Side-chain choices in a nanobody against a bacterial COQ10 START domain protein

The starting design is a 120-residue nanobody (VHH) that rests two of its binding loops, CDR2 and CDR3, on a largely hydrophobic surface of its target, a bacterial coenzyme Q-binding protein COQ10 START domain-containing protein. All structures and outcomes here come from computation, not measurement.

Target sequence: MYSIHKTVELPIPMEKAWDFFSRPENLSTMTPTHMNFRILNGKPKPMYAGQLISYYVSPFKGIKVLWVTEITHVTDNSFFVDEQRIGPYKLWHHQHFIKPIKNGVLVEDIVHYAMPYGFIGKILNTFLVRKKLRHIFEYRSKKLIELFGSYEH

Starting binder sequence: EVQLLESGGGEVQPGGSLRLSCAASGFTVSSYVMSWYRQAPGKQREWVSVIILKGITAYAESVKGRFTISRDNAKNTLYLQMSSLRAEDTAVYYCAKSEVFLGFIIPTYWGQGTLVTVKP

Residues are numbered sequentially along each chain, not by an antibody scheme. The binder's CDR2 lies along a mostly helical stretch of the target, from Phe119 to Leu128. CDR3 shares that stretch and extends to the target's strand residues Val57, Val65 and Trp67 and to nearby loops. This design serves as the current lead until a variant outranks it.

Trial 1 makes the mutation I106V in CDR3, where the binder's Ile106 rests against target Ile63. In terms of predicted binding, the variant is on par with the current lead, and it is not kept. Val106 still meets Ile63 and also touches target Phe60, which suggests that isoleucine's extra carbon is dispensable here.

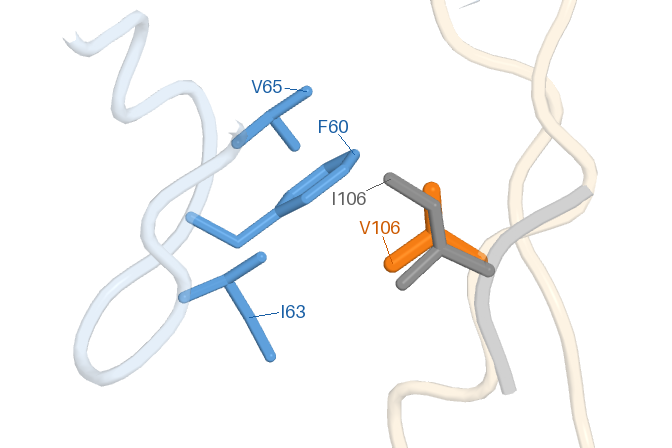
I106V, with the old side chain in gray, the new one in orange, and target Phe60, Ile63 and Val65 in blue. Throughout, dashed lines are the polar contacts of just the one model drawn; the description keeps to bonds found in a majority of the models.

Trial 2 tests V100L in CDR3, replacing a valine that contacts target Leu124 and Leu128. Checked in silico, this looks like a large downgrade. The variant cannot be placed reliably on the target, so its contacts are unknown. Leucine is hydrophobic too, but it is longer and branches farther from the backbone, and it may not fit the same space.

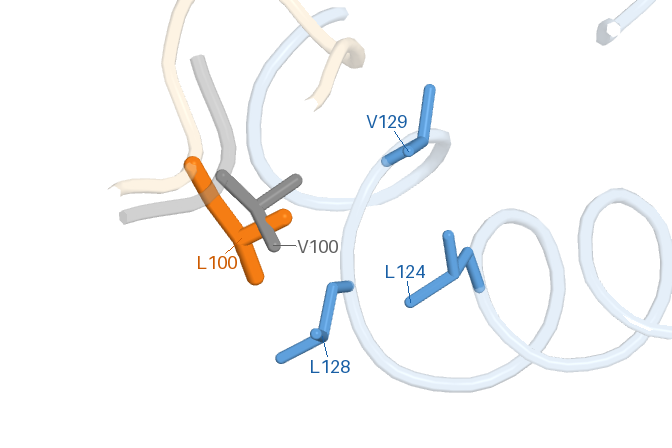
V100L beside target Leu124, Leu128 and Val129.

Trial 3 combines V50I, I52E and G103L. In CDR2, Val50 touches target Ile120 and Ile52 touches target Ile123, while Gly103 in CDR3 just grazes target Pro88, Tyr89, Met115, Pro116 and Tyr117. Introducing these mutations sharply decreases predicted affinity, and no dependable model of the complex emerges. A charge against the hydrophobic helix could be costly, as could added bulk at position 50 or 103, but the effects cannot be separated.

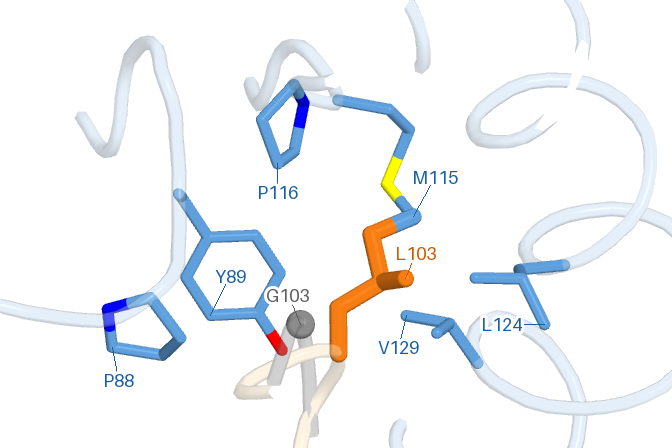
G103L among target residues including Pro88, Tyr89, Met115 and Pro116.

Trial 4 introduces L102W in CDR3, where the leucine sits against target Trp67, Pro88 and Tyr89. The variant seems, by prediction, to bind less strongly than the current lead. Its placement is uncertain, but tryptophan's rigid double ring may be too large for a site that accommodates leucine.

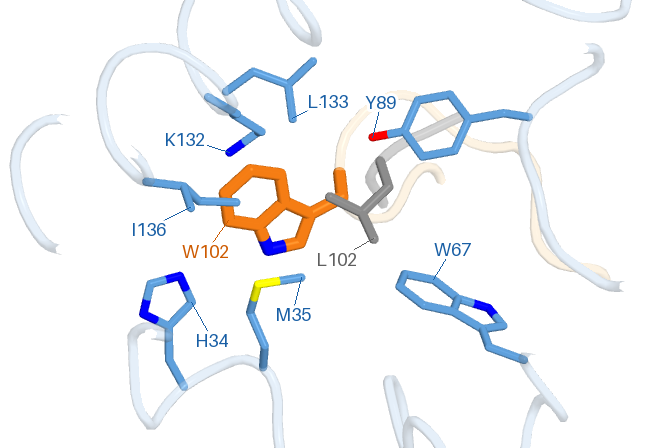
L102W with nearby target residues including Met35, Trp67, Tyr89 and Ile136.

Trial 5 makes V100S, again replacing the valine next to target Leu124 and Leu128. For binding the target, this mutation is expected to make the binder far inferior to the current lead. There is no trustworthy structure to inspect, although a small polar serine would plausibly cover the two leucines poorly.

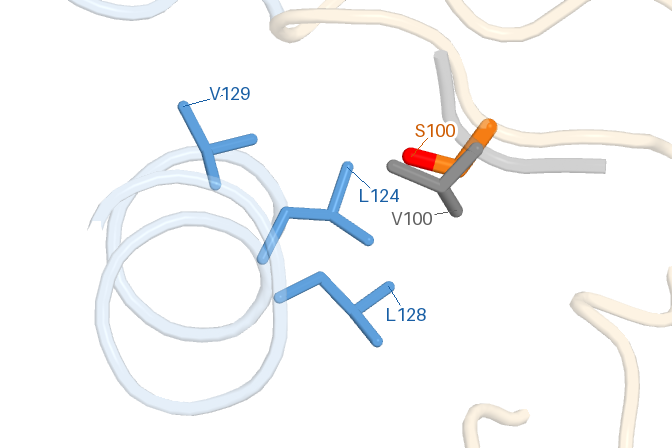
V100S beside target Leu124, Leu128 and Val129.

Trial 6 brings together I56F, A58I and L102V. The CDR2 residues Ile56 and Ala58 lie against target Phe119 and Ile120, respectively, and binder Leu102 meets target Trp67, Pro88 and Tyr89. Computationally, the set looks like a major step down, with no clear bound arrangement. The larger CDR2 side chains might crowd the helix, or the shorter valine might fall short of leucine's partners.

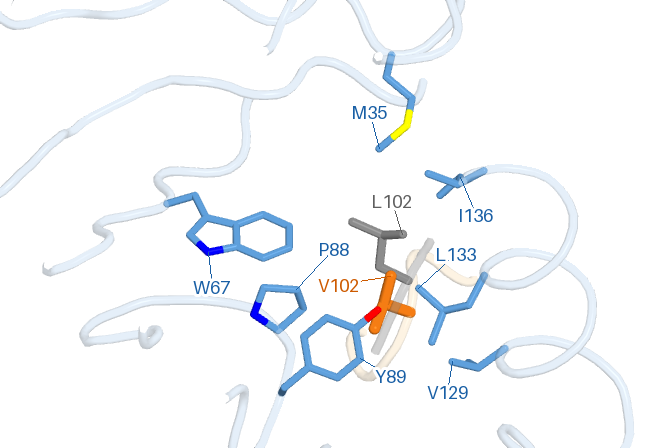
L102V with target residues including Trp67, Pro88 and Tyr89.

Trial 7 tests V100I, adding one carbon to the valine that touches target Leu124 and Leu128. The mutation greatly lowers computed affinity and leaves the binding geometry unresolved. Isoleucine preserves valine's branching next to the backbone, so that feature alone appears insufficient. Together with the leucine and serine variants, this suggests a site that needs both nonpolar character and a close match in size.

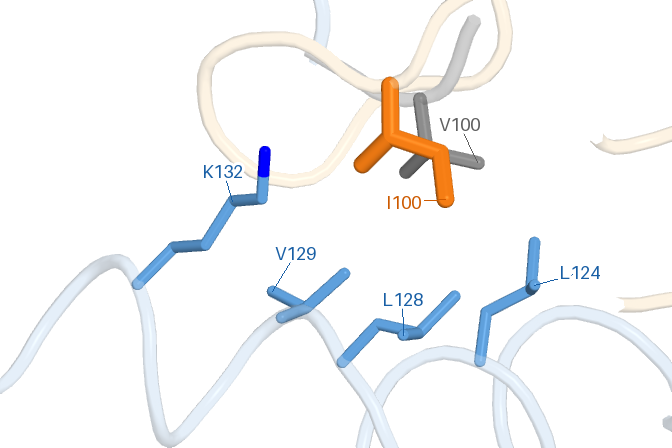
V100I near target Leu124, Leu128, Val129 and Lys132.

Trial 8 makes G103W at the glycine that skims the target loops around Pro88 and Pro116. In the prediction, the variant binds far less strongly than the current lead, and no reliable contacts can be assigned. Glycine takes up little room and permits backbone angles that other residues disfavor, and CDR3 may depend on either property here.

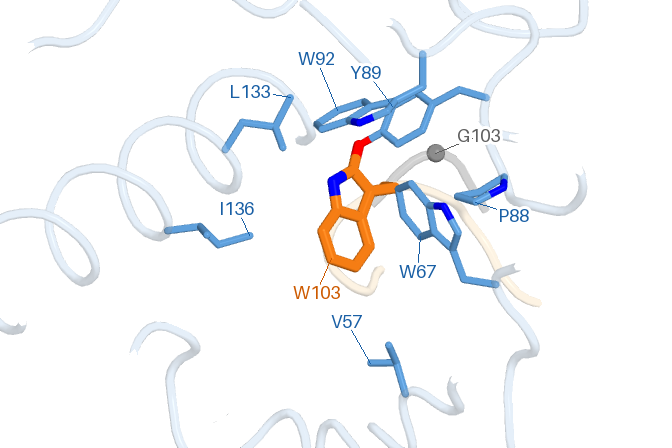
G103W with target residues including Trp67, Pro88, Tyr89 and Trp92.

Trial 9 combines I52L, A58F and F104I. Binder Ile52 and Ala58 contact the target helix at Ile123 and Ile120, while Phe104 in CDR3 lies against target Val65, Gly87 and Pro88. In modelled binding, the combination is inferior to the current lead. The complex is too uncertain to show why, though replacing alanine with a phenylalanine beside the helix is one possible source of strain.

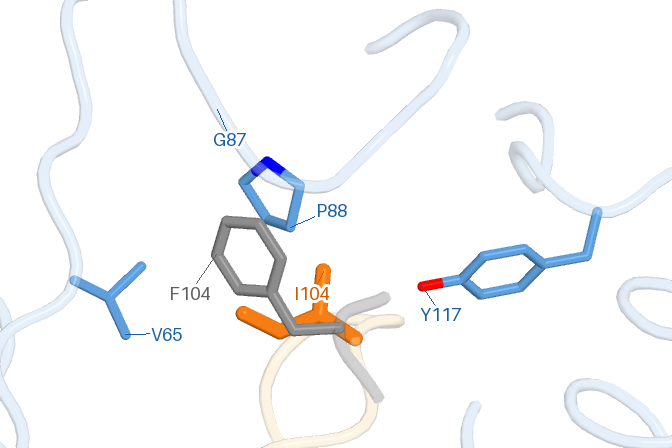
F104I beside target Val65, Gly87, Pro88 and Tyr117.

Trial 10 applies I52M, F101Y and G103D. Binder Ile52 touches target Ile123, Phe101 in CDR3 nestles against target Met35, Val57 and Pro59, and binder Gly103 makes only glancing contact. Evaluated in silico, this looks like a severe downgrade, and the binder finds no convincing position. Both the tyrosine hydroxyl and the aspartate charge could be costly to bury in nonpolar surroundings, but neither is tested alone.

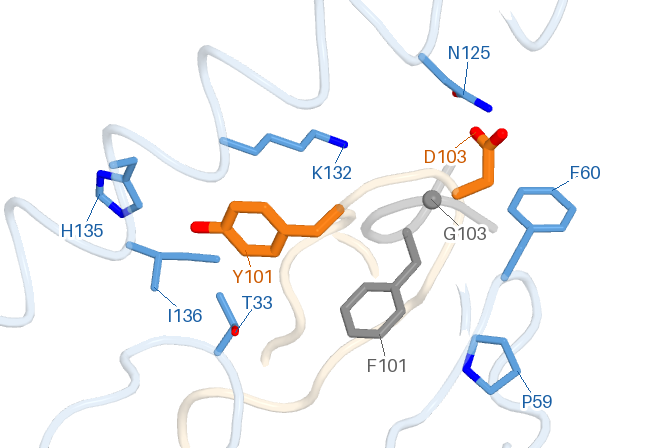
F101Y and G103D with target residues including Pro59, Phe60, Lys132 and Ile136.

Trial 11 makes F104L, replacing the ring that lies against target Val65, Gly87 and Pro88. Introducing this mutation greatly increases predicted affinity, and the variant becomes the current lead. Leu104 retains the contacts with Val65 and Pro88 and gives up the one with Gly87, so contacts alone do not explain the gain. A smaller, nonaromatic side chain may let the loop settle more comfortably. Isoleucine's showing in trial 9 could reflect either its different branching or the accompanying mutations.

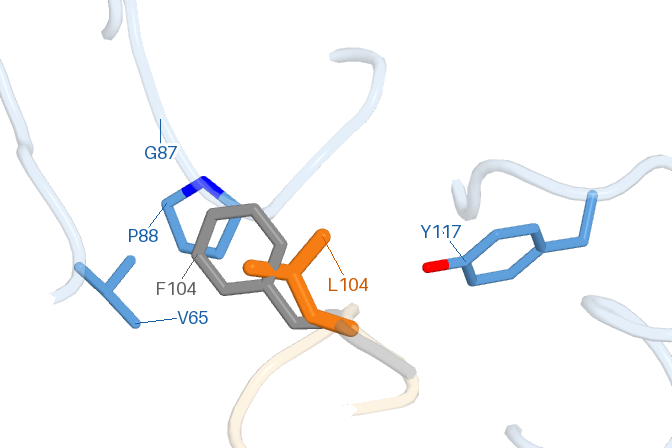
F104L beside target Val65, Gly87, Pro88 and Tyr117.

Trial 12 combines L53F, K54L and L104M. In CDR2, Leu53 touches target Leu128 and Lys54 touches target Phe127, while binder Leu104 meets target Val65 and Pro88. This variant is predicted to bind more strongly than the current lead, and all three mutations are carried forward. Phe53 now spans target Leu124, Phe127 and Leu128, Leu54 offers Phe127 an uncharged neighbor, and Met104 keeps leucine's partners. Broader hydrophobic coverage by CDR2 is a reasonable explanation, although no single mutation can be credited.

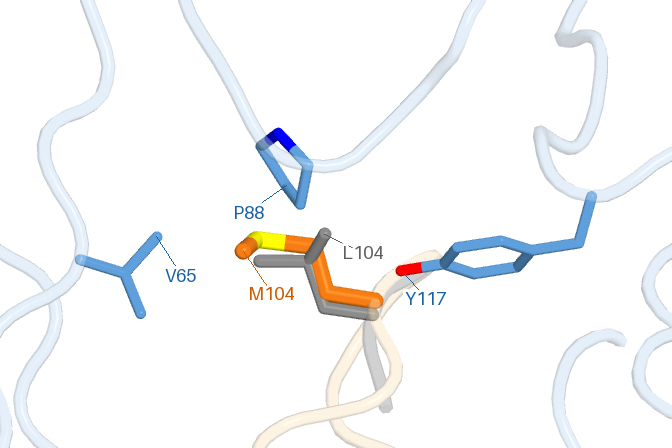
L104M beside target Val65, Pro88 and Tyr117.

Trial 13 tests G103F, at the glycine that lightly brushes target Pro88, Tyr89 and Met115 through Tyr117. In computed binding, the mutation leaves the binder far behind the current lead. No credible docking arrangement results, but the agreement with G103W supports the inference that this position cannot take a bulky side chain.

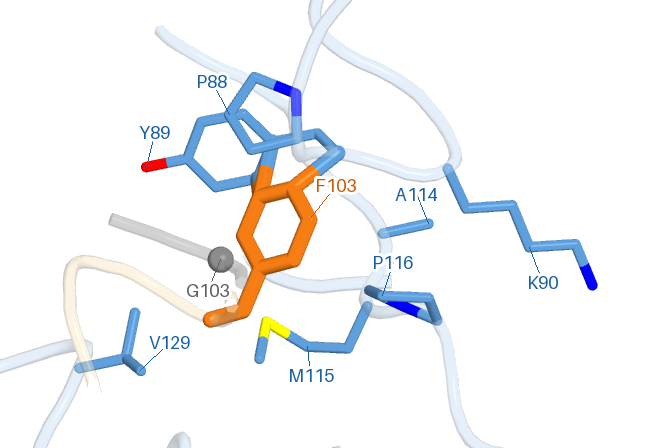
G103F among target residues including Pro88, Tyr89, Met115 and Pro116.

Trial 14 introduces T57R, E99R and L102P. Thr57 in CDR2 has marginal contact with target Ile120, Glu99 in CDR3 leans on target Phe60, and binder Leu102 sits against target Trp67, Pro88 and Tyr89. The calculation points to a large downgrade and gives no firm picture of the interface. Proline could distort CDR3 while removing leucine's contacts, and the two arginines, one of them reversing a charge, may also contribute.

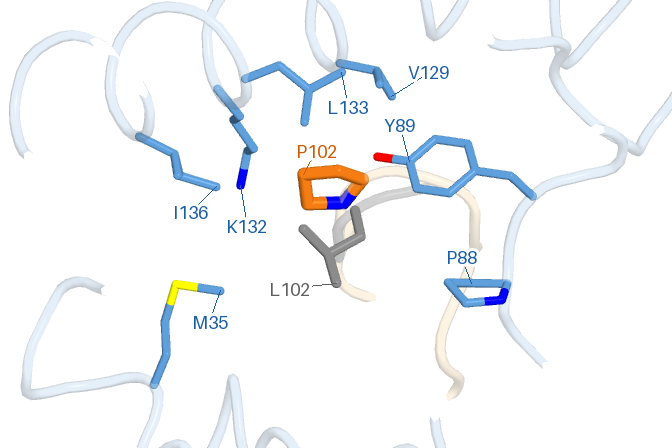
L102P with target residues including Met35, Pro88 and Tyr89.

Trial 15 makes three CDR3 mutations, E99L, G103Y and I106F. Binder Glu99 and Ile106 contact target Phe60 and Ile63, respectively, and Gly103 passes close to the target loops around Pro88 and Pro116. Together the mutations steeply reduce expected affinity, and the new contacts cannot be established. A ring at position 103 may be enough to account for the loss, given the single mutations there, so little can be concluded about the other two changes.

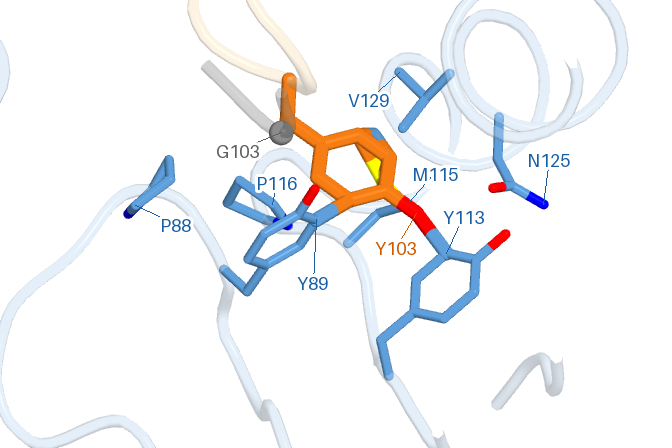
G103Y among target residues including Pro88, Tyr89, Met115 and Pro116.

Trial 16 combines V50S, F101Y and I105F. Binder Val50 touches target Ile120, and Phe101 in the current lead contacts target Met35, Val57, Pro59 and Phe60. Ile105 in CDR3 lies against target Tyr117 and Leu124 and makes a backbone hydrogen bond to Tyr117. The variant appears in the modelling to bind much more weakly than the current lead, with its orientation left in doubt. Hydroxyl groups at two hydrophobic contacts may be unfavorable, and a ring at position 105 might disturb the hydrogen bond.

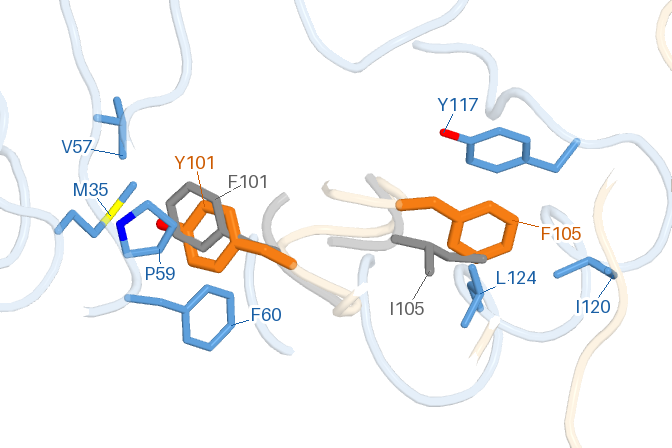
F101Y and I105F with target residues including Met35, Val57, Pro59, Tyr117 and Leu124.

Trial 17 applies F53L, E99D and M104Y. Binder Phe53 covers target Leu124, Phe127 and Leu128, Glu99 touches target Phe60, and Met104 meets target Val65 and Pro88. In terms of predicted binding, the variant is inferior to the current lead and is set aside. Leu53 loses contact with Leu124, while Asp99 still reaches Phe60. Tyr104 keeps methionine's partners and adds target Gly87, forming a hydrogen bond to its backbone. An extra hydrogen bond thus does not guarantee a better design. Reduced coverage at position 53 or the return of a ring at 104 may outweigh it, though the trial isolates neither.

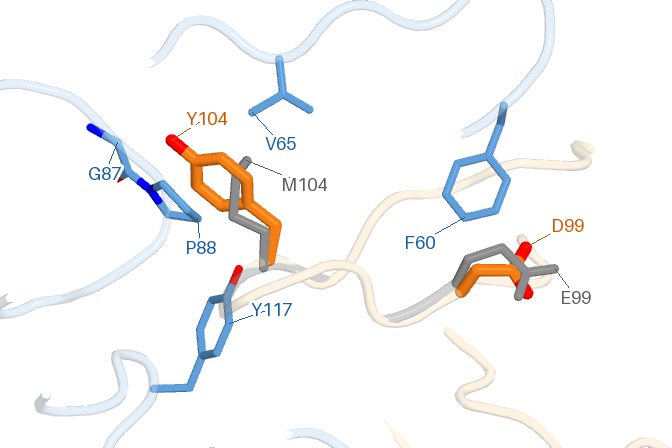
M104Y and E99D with target Phe60, Val65, Gly87, Pro88 and Tyr117.

The best design overall is the one from trial 12, which differs from the start by L53F, K54L and F104M. It ranks far above the starting design in predicted binding, and its interface is modelled with moderate confidence.

Final binder sequence: EVQLLESGGGEVQPGGSLRLSCAASGFTVSSYVMSWYRQAPGKQREWVSVIIFLGITAYAESVKGRFTISRDNAKNTLYLQMSSLRAEDTAVYYCAKSEVFLGMIIPTYWGQGTLVTVKP

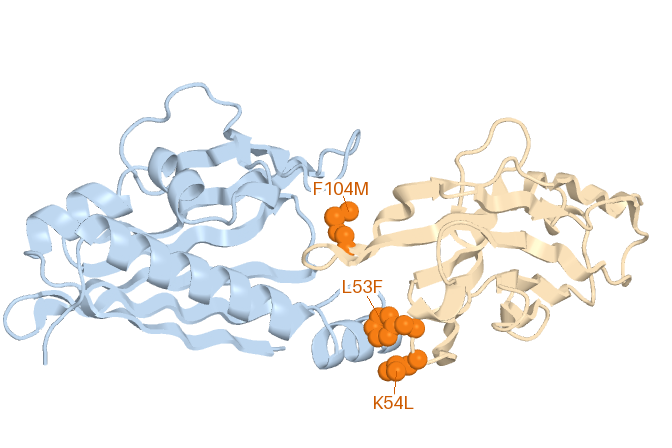
The whole final complex, with the target in pale blue, the binder in pale orange, and side chains that differ from the start as orange spheres.

The predictions favor a binder that meets this target with closely fitted hydrophobic side chains. In CDR2, Val50, Ile52, Ile56 and Ala58 cover the target's helical face at Phe119, Ile120, Ile123 and Leu124. An aromatic Phe53 and a nonpolar Leu54 extend the binder's coverage over target Phe127 and Leu128, although their benefit is seen only in combination with Met104.

In CDR3, the predictions favor a compact valine at 100, leucine at 102 against target Trp67, Pro88 and Tyr89, and glycine at 103. Position 104 does best with a nonaromatic hydrophobic side chain against target Val65 and Pro88, with direct evidence for leucine and joint evidence for methionine. The binder's Phe101 and Ile105 supply further nonpolar contacts, and backbone hydrogen bonds link binder Val100 to target Lys132 and binder Ile105 to target Tyr117. Position 106 accepts either isoleucine or valine.

The changes to avoid, by the same predictions, are a larger or polar residue at 100, tryptophan at 102, bulk at 103 and an aromatic ring at 104. Adding polar or charged groups at the hydrophobic contacts also looks unfavorable, though that evidence comes mostly from combined mutations. Even on so nonpolar a surface, greater hydrophobicity appears to help only where the side chain suits the space available.